Nanobody variants against the regulatory protein AlpA

The target is the prophage CP4-57 regulatory protein (AlpA) from Halomonas.

Target sequence: MADPTRAATTGGNDTTAPEKQSASNAWHAWLSVKQLASRYGAHEATIWRWSREGRFVQPVKLAGNLTRWSLSDVESWEQAQREASA

Starting nanobody, numbered sequentially along the chain: QVQLQESGGGLVQAGGSLRLSCTTSGFTSSIKLISWFRQAPGEEREFVGAIIVRFGNTYYADSVKGRFTISRDNAKNTFYLQMNSLKTEDTAVYYCAALEIDSALGRRTRYWGQGTQVTVSS

Computed backbone of the complex, before any changes:
């Protein structure tokens, strides 16, 4: 079973995207479960389980049936994991 | 501008308890994480624990798990570190720190308090 602590300590390094992702749109970013699964190399079910268990960032319901995670919240969680592993 | 002030340090007997406060001012919605660190003389600064500001999730170093608790008083812009079952090895200067994340600019800025001394005697 994937350990979100291990995934977080290796995350935060995004070298696959072109410059388009840089500063201009990042603060508006909402991440889908699919994007998070890709970010951590995990199944979508794993992301839902982590959030449900309180081990990961809680999602936000934006339009009733639209569930998303804030990029800055995800980054804060990743930073907490790096600090705990130092 | 973001400013942090620790208080509540002092001398306490082993097995005792102490609550530290981190009072914040100039806090913006870009402040995402509050962390506690400690540093004993001649040692590197050590992570103690952290709280994600928006959702209240907390994380702790293994050495303090089950003994220390981080909480927030939203009405007072204050974060607390409750330290129970203190041991002599908990003696250190304790710092609170705030992490500002501006994802649009890819910028991270860390702000530090001045620190407060905790001394645990046996």
């Amino acid at each position: 079973m994937a350990d979100p602590t291990r995934a977080a300590t290796t995350g935060g390094n995004d070298t696959t995207a072109p410059e388009k992702q840089s500063a201009s749109n990042a603060w508006h970013a909402w991440l889908s479960v699919k994007q998070l699964a890709s970010r951590y190399g995990a199944h979508e079910a794993t992301i839902w389980r982590w959030s449900r268990e309180g081990r990961f960032v809680q999602p936000v319901k934006l339009a009733g049936n639209l569930t998303r995670w804030s990029l800055s919240d995800v980054e804060s969680w990743e930073q907490a994991q790096r600090e705990a592993s130092a | 501008q973001v400013q942090l002030q620790e208080s509540g340090g002092g001398l306490v007997q082993a097995g005792g308890s102490l609550r530290l406060s981190c009072t914040t001012s100039g806090f913006t919605s870009s402040i995402k994480l509050i962390s506690w660190f400690r540093q004993a003389p001649g040692e590197e600064r050590e992570f103690v624990g952290a709280i994600i500001v928006r959702f209240g999730n907390t994380y702790y170093a293994d050495s303090v798990k089950g003994r220390f608790t981080i909480s927030r008083d939203n009405a007072k812009n204050t974060f607390y570190l409750q330290m129970n079952s203190l041991k002599t090895e908990d003696t250190a200067v304790y710092y609170c720190a705030a992490l500002e994340i501006d994802s649009a600019l890819g910028r991270r800025t860390r702000y530090w308090g001045q620190g407060t001394q905790v001394t645990v005697s046996s």

Every structure and binding effect described here is computed, and none is measured.

1. A104P changes a CDR3 alanine that only grazes the target's Ser22, Ala23 and Trp27. In this mutant, predicted binding is preserved. The proline rests against target Ala23, a contact apparently too minor to matter, and the starting nanobody remains the parent sequence.

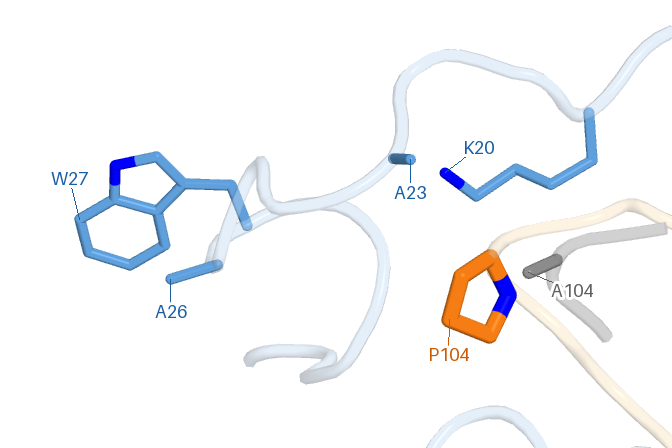
A104P near target Lys20, Ala23, Ala26 and Trp27, with the old side chain gray, the new one orange and target residues blue. These views use one predicted model apiece and draw its polar contacts as dashes; the text follows the consensus of the predictions, so the two can differ.

2. L105F replaces a CDR3 leucine that has no lasting contact with the target. Binding holds steady, per the model. Phenylalanine finds no partner either, which may be why it makes little difference, although the pose moves and binder Phe37 leaves target Glu83. The change is not kept.

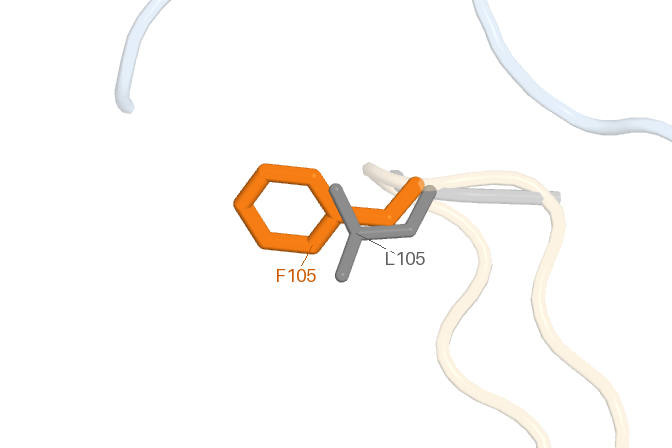
L105F, with the old binder overlaid on the new pose and no target residue near enough to draw.

3. S35G removes the CDR1 side chain that hydrogen-bonds to target Glu83. According to the prediction, this mutant binds worse than the parent sequence. No reliable bound arrangement emerges. The likely cost is the missing hydroxyl, though glycine may also loosen the backbone, and the serine stays.

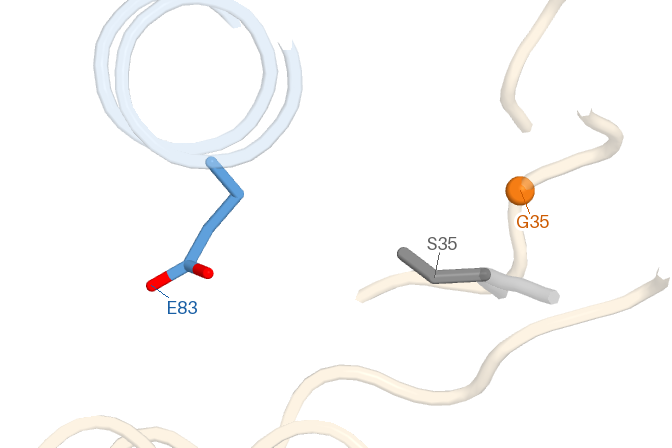
S35G beside target Glu83.

4. L105A and R110H come together in CDR3, where Leu105 has no stable partner and Arg110 forms a salt bridge with target Glu83. The computed verdict on binding is favorable, and both changes join the parent sequence. Ala105 still makes no regular contact, while His110 lies against target Gln79. In the adjusted pose, binder Ile101 reaches target Ser72, and binder Tyr59 stops packing against target Trp77. The salt bridge seems dispensable, but neither change can be credited alone.

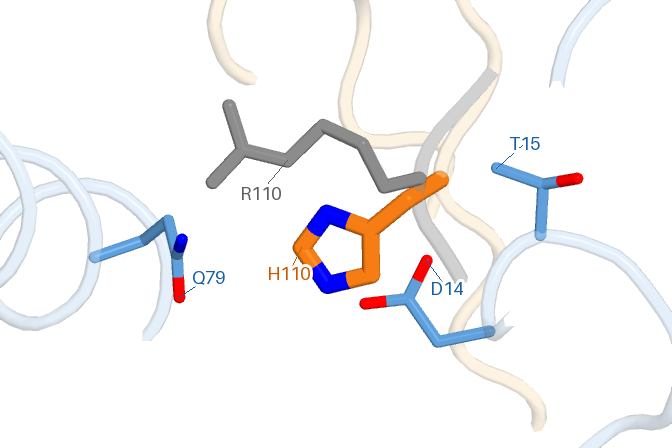
R110H near target Asp14, Thr15 and Gln79, with the old binder overlaid on the new pose.

5. R107T swaps out a CDR3 arginine with no consistent target contact. What it does, basically, is reduce predicted binding, so the arginine stays. Threonine is equally unattached and the pose moves, but the contacts do not explain the loss.

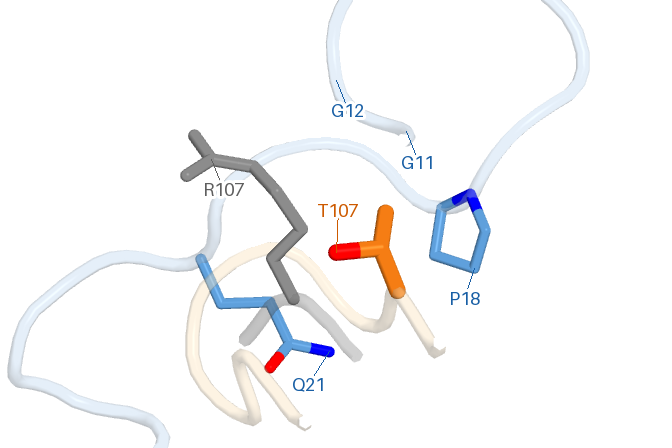
R107T with target Gly11, Gly12, Pro18 and Gln21.

6. R108L removes a CDR3 positive charge that sits near another, the target's Arg82. In this mutant, predicted binding is greatly diminished, and the model finds no convincing pose. Any relief from repulsion is apparently outweighed. Binder Arg108 hydrogen-bonds to target Gln79 in the starting complex, so its long polar side chain may do work that leucine cannot. It is retained.

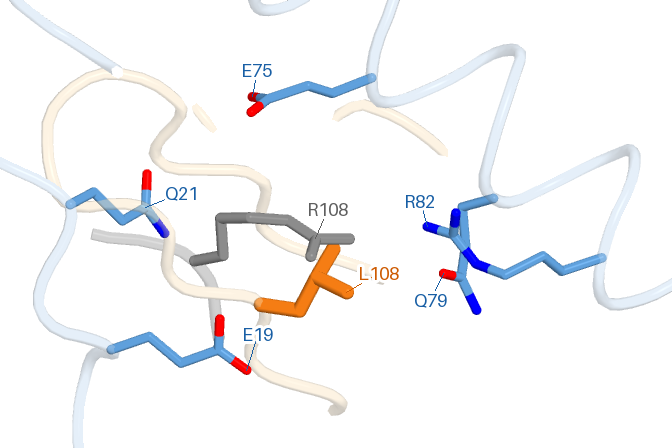
R108L overlaid on the earlier pose, with target Glu19, Gln21, Glu75, Gln79 and Arg82.

7. F55R replaces a CDR2 ring that nestles against target Val57, Gln58 and Asp73. Binding drops sharply, per the model, and the change is discarded. There is no dependable pose to inspect. Arginine could in principle pair with the aspartate, but this patch seems to prefer a flat, nonpolar surface.

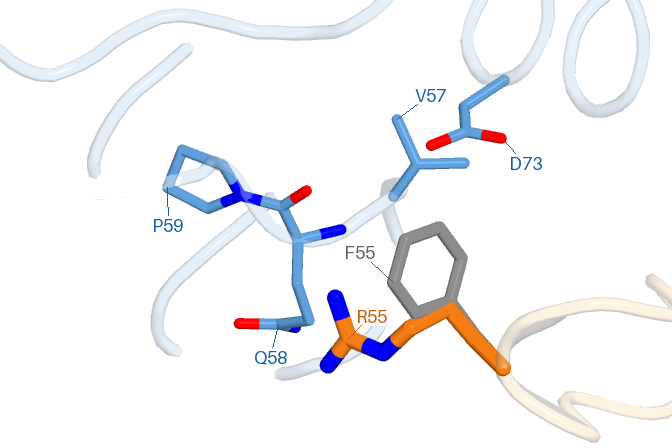
F55R overlaid on the earlier pose, with target Val57, Gln58, Pro59 and Asp73.

8. I52K puts a lysine in CDR2, where isoleucine presses against target Trp77. According to the prediction, the mutant binds far worse than the parent sequence, and its placement on the target is uncertain. Burying a charge probably costs too much in lost contact with water. Isoleucine stays.

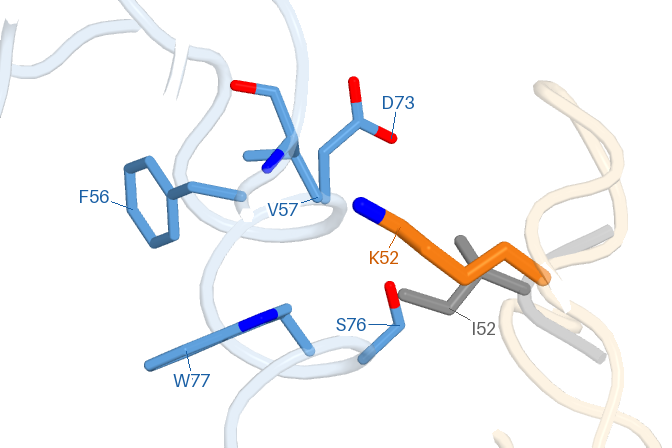
I52K overlaid on the earlier pose, with target Phe56, Val57, Asp73, Ser76 and Trp77.

9. Y59F takes the hydroxyl from a CDR2 tyrosine that hydrogen-bonds to target Trp77 and rests on target Ala80. The computed call on binding is unfavorable. Phenylalanine packs against that tryptophan but cannot make the bond, and as the pose moves, binder Phe55 loses target Val57. The hydroxyl plausibly helps position the loop, and the tyrosine is kept.

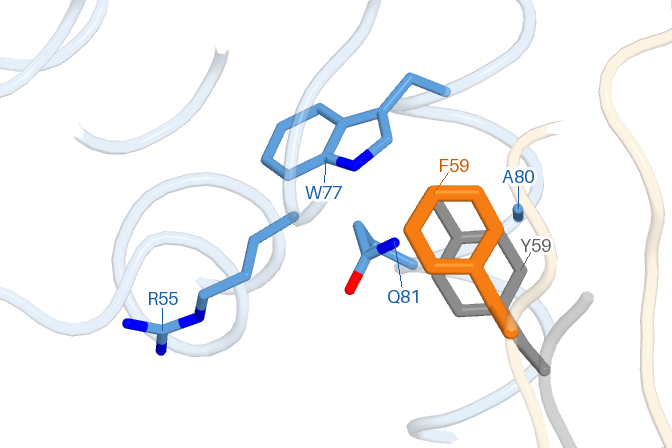
Y59F with target Arg55, Trp77, Ala80 and Gln81.

10. L99W enlarges a CDR3 residue that leans on target Gln79. Its effect, basically, is to boost predicted binding, and it is carried forward. Tryptophan keeps that contact and adds a hydrogen bond to target Glu83. The nanobody also resettles, with its Lys32 against target Ser76 and its Ser103 hydrogen-bonded to target Ser72. The indole likely suits this helix because it offers both a broad face and an NH donor.

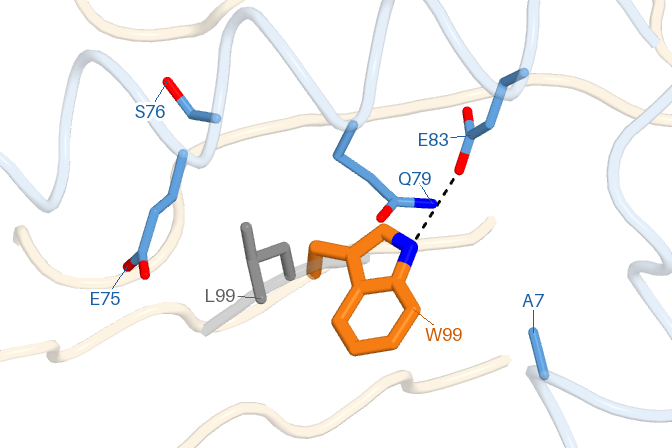
L99W with target Ala7, Glu75, Ser76, Gln79 and Glu83.

11. K32S and Y59N shorten two side chains at once. In the parent sequence, CDR1 Lys32 forms a salt bridge with target Asp73 and touches target Ser76, while CDR2 Tyr59 covers target Ala80. In the double mutant, predicted binding is diminished, and neither change is kept. The pose alters, with Ser32 only brushing target Ser76 and Asn59 hardly reaching target Ala80 and Ala84. Lost charge pairing and lost packing could both contribute, and their shares cannot be separated.

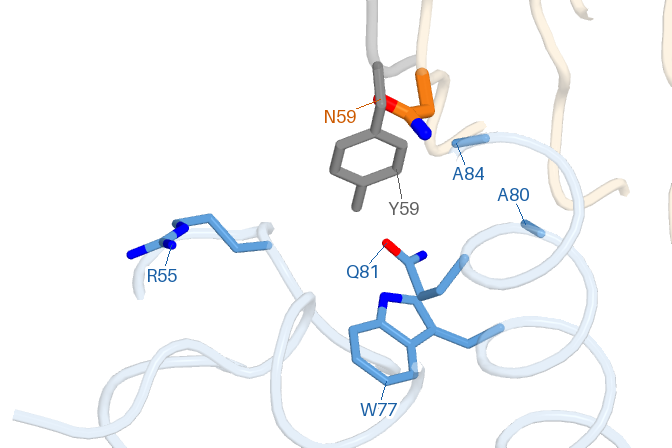
Y59N with target Arg55, Trp77, Ala80, Gln81 and Ala84.

12. N57Y replaces a CDR2 asparagine that hydrogen-bonds to the backbone of target Gly54. Binding rises, per the model, and this mutant becomes the parent sequence. In a shifted pose, the tyrosine lies against the target's Gly54 and Phe56, hydrogen-bonding to the Phe56 backbone and to Gln58. The gain probably comes from covering more of this target loop while still satisfying its polar groups.

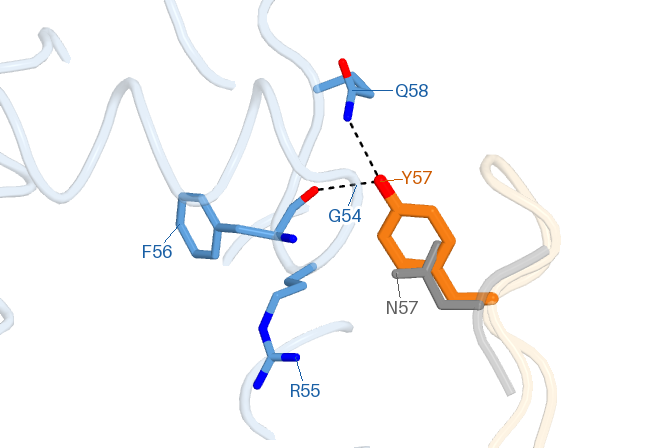
N57Y with target Gly54, Arg55, Phe56 and Gln58.

13. R54I removes a CDR2 arginine that forms a salt bridge with target Asp73. According to the prediction, the mutant binds about as well as the parent sequence, which stays as it is. Isoleucine scarcely reaches the aspartate, suggesting that the bridge adds little overall, as often happens when water competes for the charges.

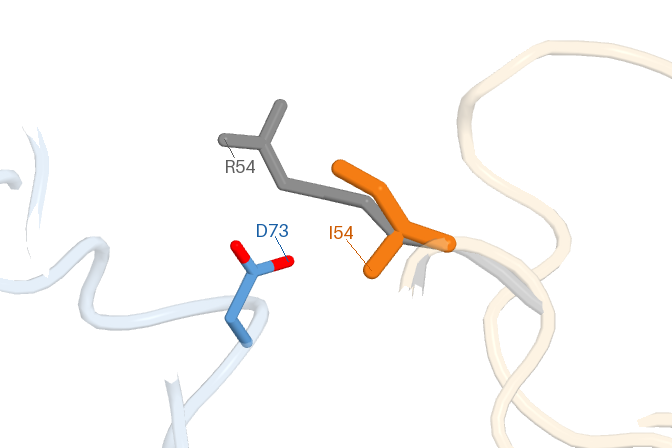
R54I beside target Asp73, with the old binder overlaid on the new pose.

14. S103K changes a CDR3 serine that tucks against the target's Leu71 and Ser72 and hydrogen-bonds to its Ser72 and Glu75. The modelled effect on binding is unfavorable, so the serine remains. Lysine merely skims target Ala23 and Ser72. As the pose rearranges, binder Trp99 gains packing against target Glu75 and Ser76, binder His110 takes over its hydrogen bond to target Glu83, and binder Ile101 leaves target Ser76. The long side chain probably cannot reproduce serine's close polar fit.

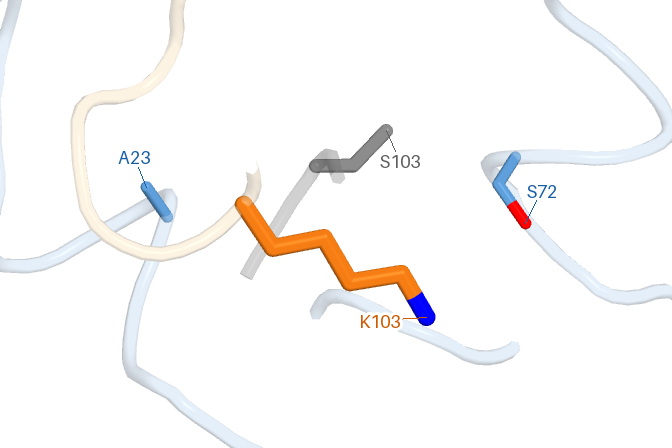
S103K near target Ala23 and Ser72, with the old binder overlaid on the new pose.

15. I52H returns to the CDR2 isoleucine, which now contacts both Trp77 and Ala80 of the target. What it does is greatly reduce predicted binding, and it is dropped. No trustworthy pose results. As with lysine, the likely trouble is a polar group in a hydrophobic spot.

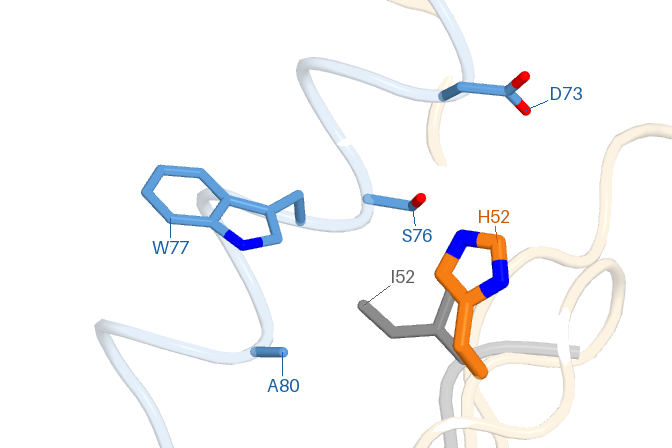
I52H overlaid on the earlier pose, with target Asp73, Ser76, Trp77 and Ala80.

16. I52L exchanges the same isoleucine, still against target Trp77 and Ala80, for its isomer. The computed call on binding is favorable, and the change is kept. Leucine holds on to the target's Trp77 and contacts its Ser76 in place of Ala80. It preserves the hydrophobic character that lysine and histidine lack, and its different branching presumably fits the helix better.

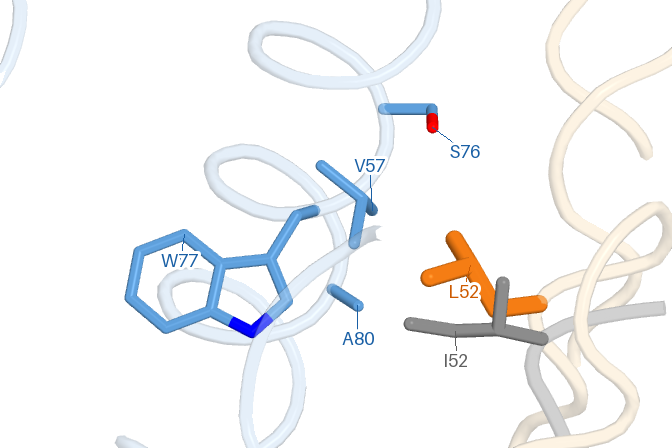
I52L with target Val57, Ser76, Trp77 and Ala80.

The best design in the series combines I52L, N57Y, L99W, L105A and R110H. It is predicted to bind far better than the starting nanobody, with a confidently modelled interface.

Final sequence: QVQLQESGGGLVQAGGSLRLSCTTSGFTSSIKLISWFRQAPGEEREFVGAILVRFGYTYYADSVKGRFTISRDNAKNTFYLQMNSLKTEDTAVYYCAAWEIDSAAGRRTHYWGQGTQVTVSS

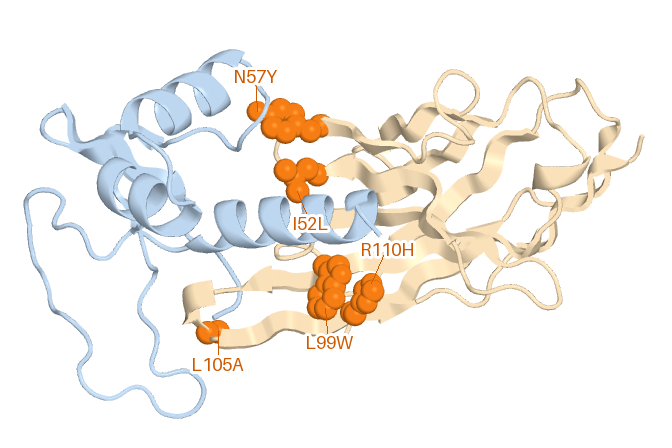
The whole final complex, with the target pale blue, the binder pale orange and side chains that differ from the start as orange spheres.

The predictions favor a binder that covers the target's helix from Leu71 to Ala84 and its loop from Gly54 to Gln58. In CDR2, that means an aliphatic residue at 52 against target Trp77, with leucine the best of those tried, a phenylalanine ring at 55, and tyrosines at 57 and 59 that both pack and hydrogen-bond. Along the helix, they favor hydrogen-bond donors for target Glu83, supplied by binder Ser35 and Trp99, and a small polar serine at 103 beside target Ser72 and Glu75.

They disfavor charged or polar residues at binder position 52, arginine at 55, lysine at 103, and losing the hydroxyl at 35 or 59. Shortening binder Lys32 and Tyr59 together also fares poorly. Charge pairing alone is an unreliable guide: the salt bridges from binder Arg54 and Arg110 appear expendable, whereas the predictions favor keeping Arg107 and Arg108, even though one has no regular partner and the other sits near a like charge.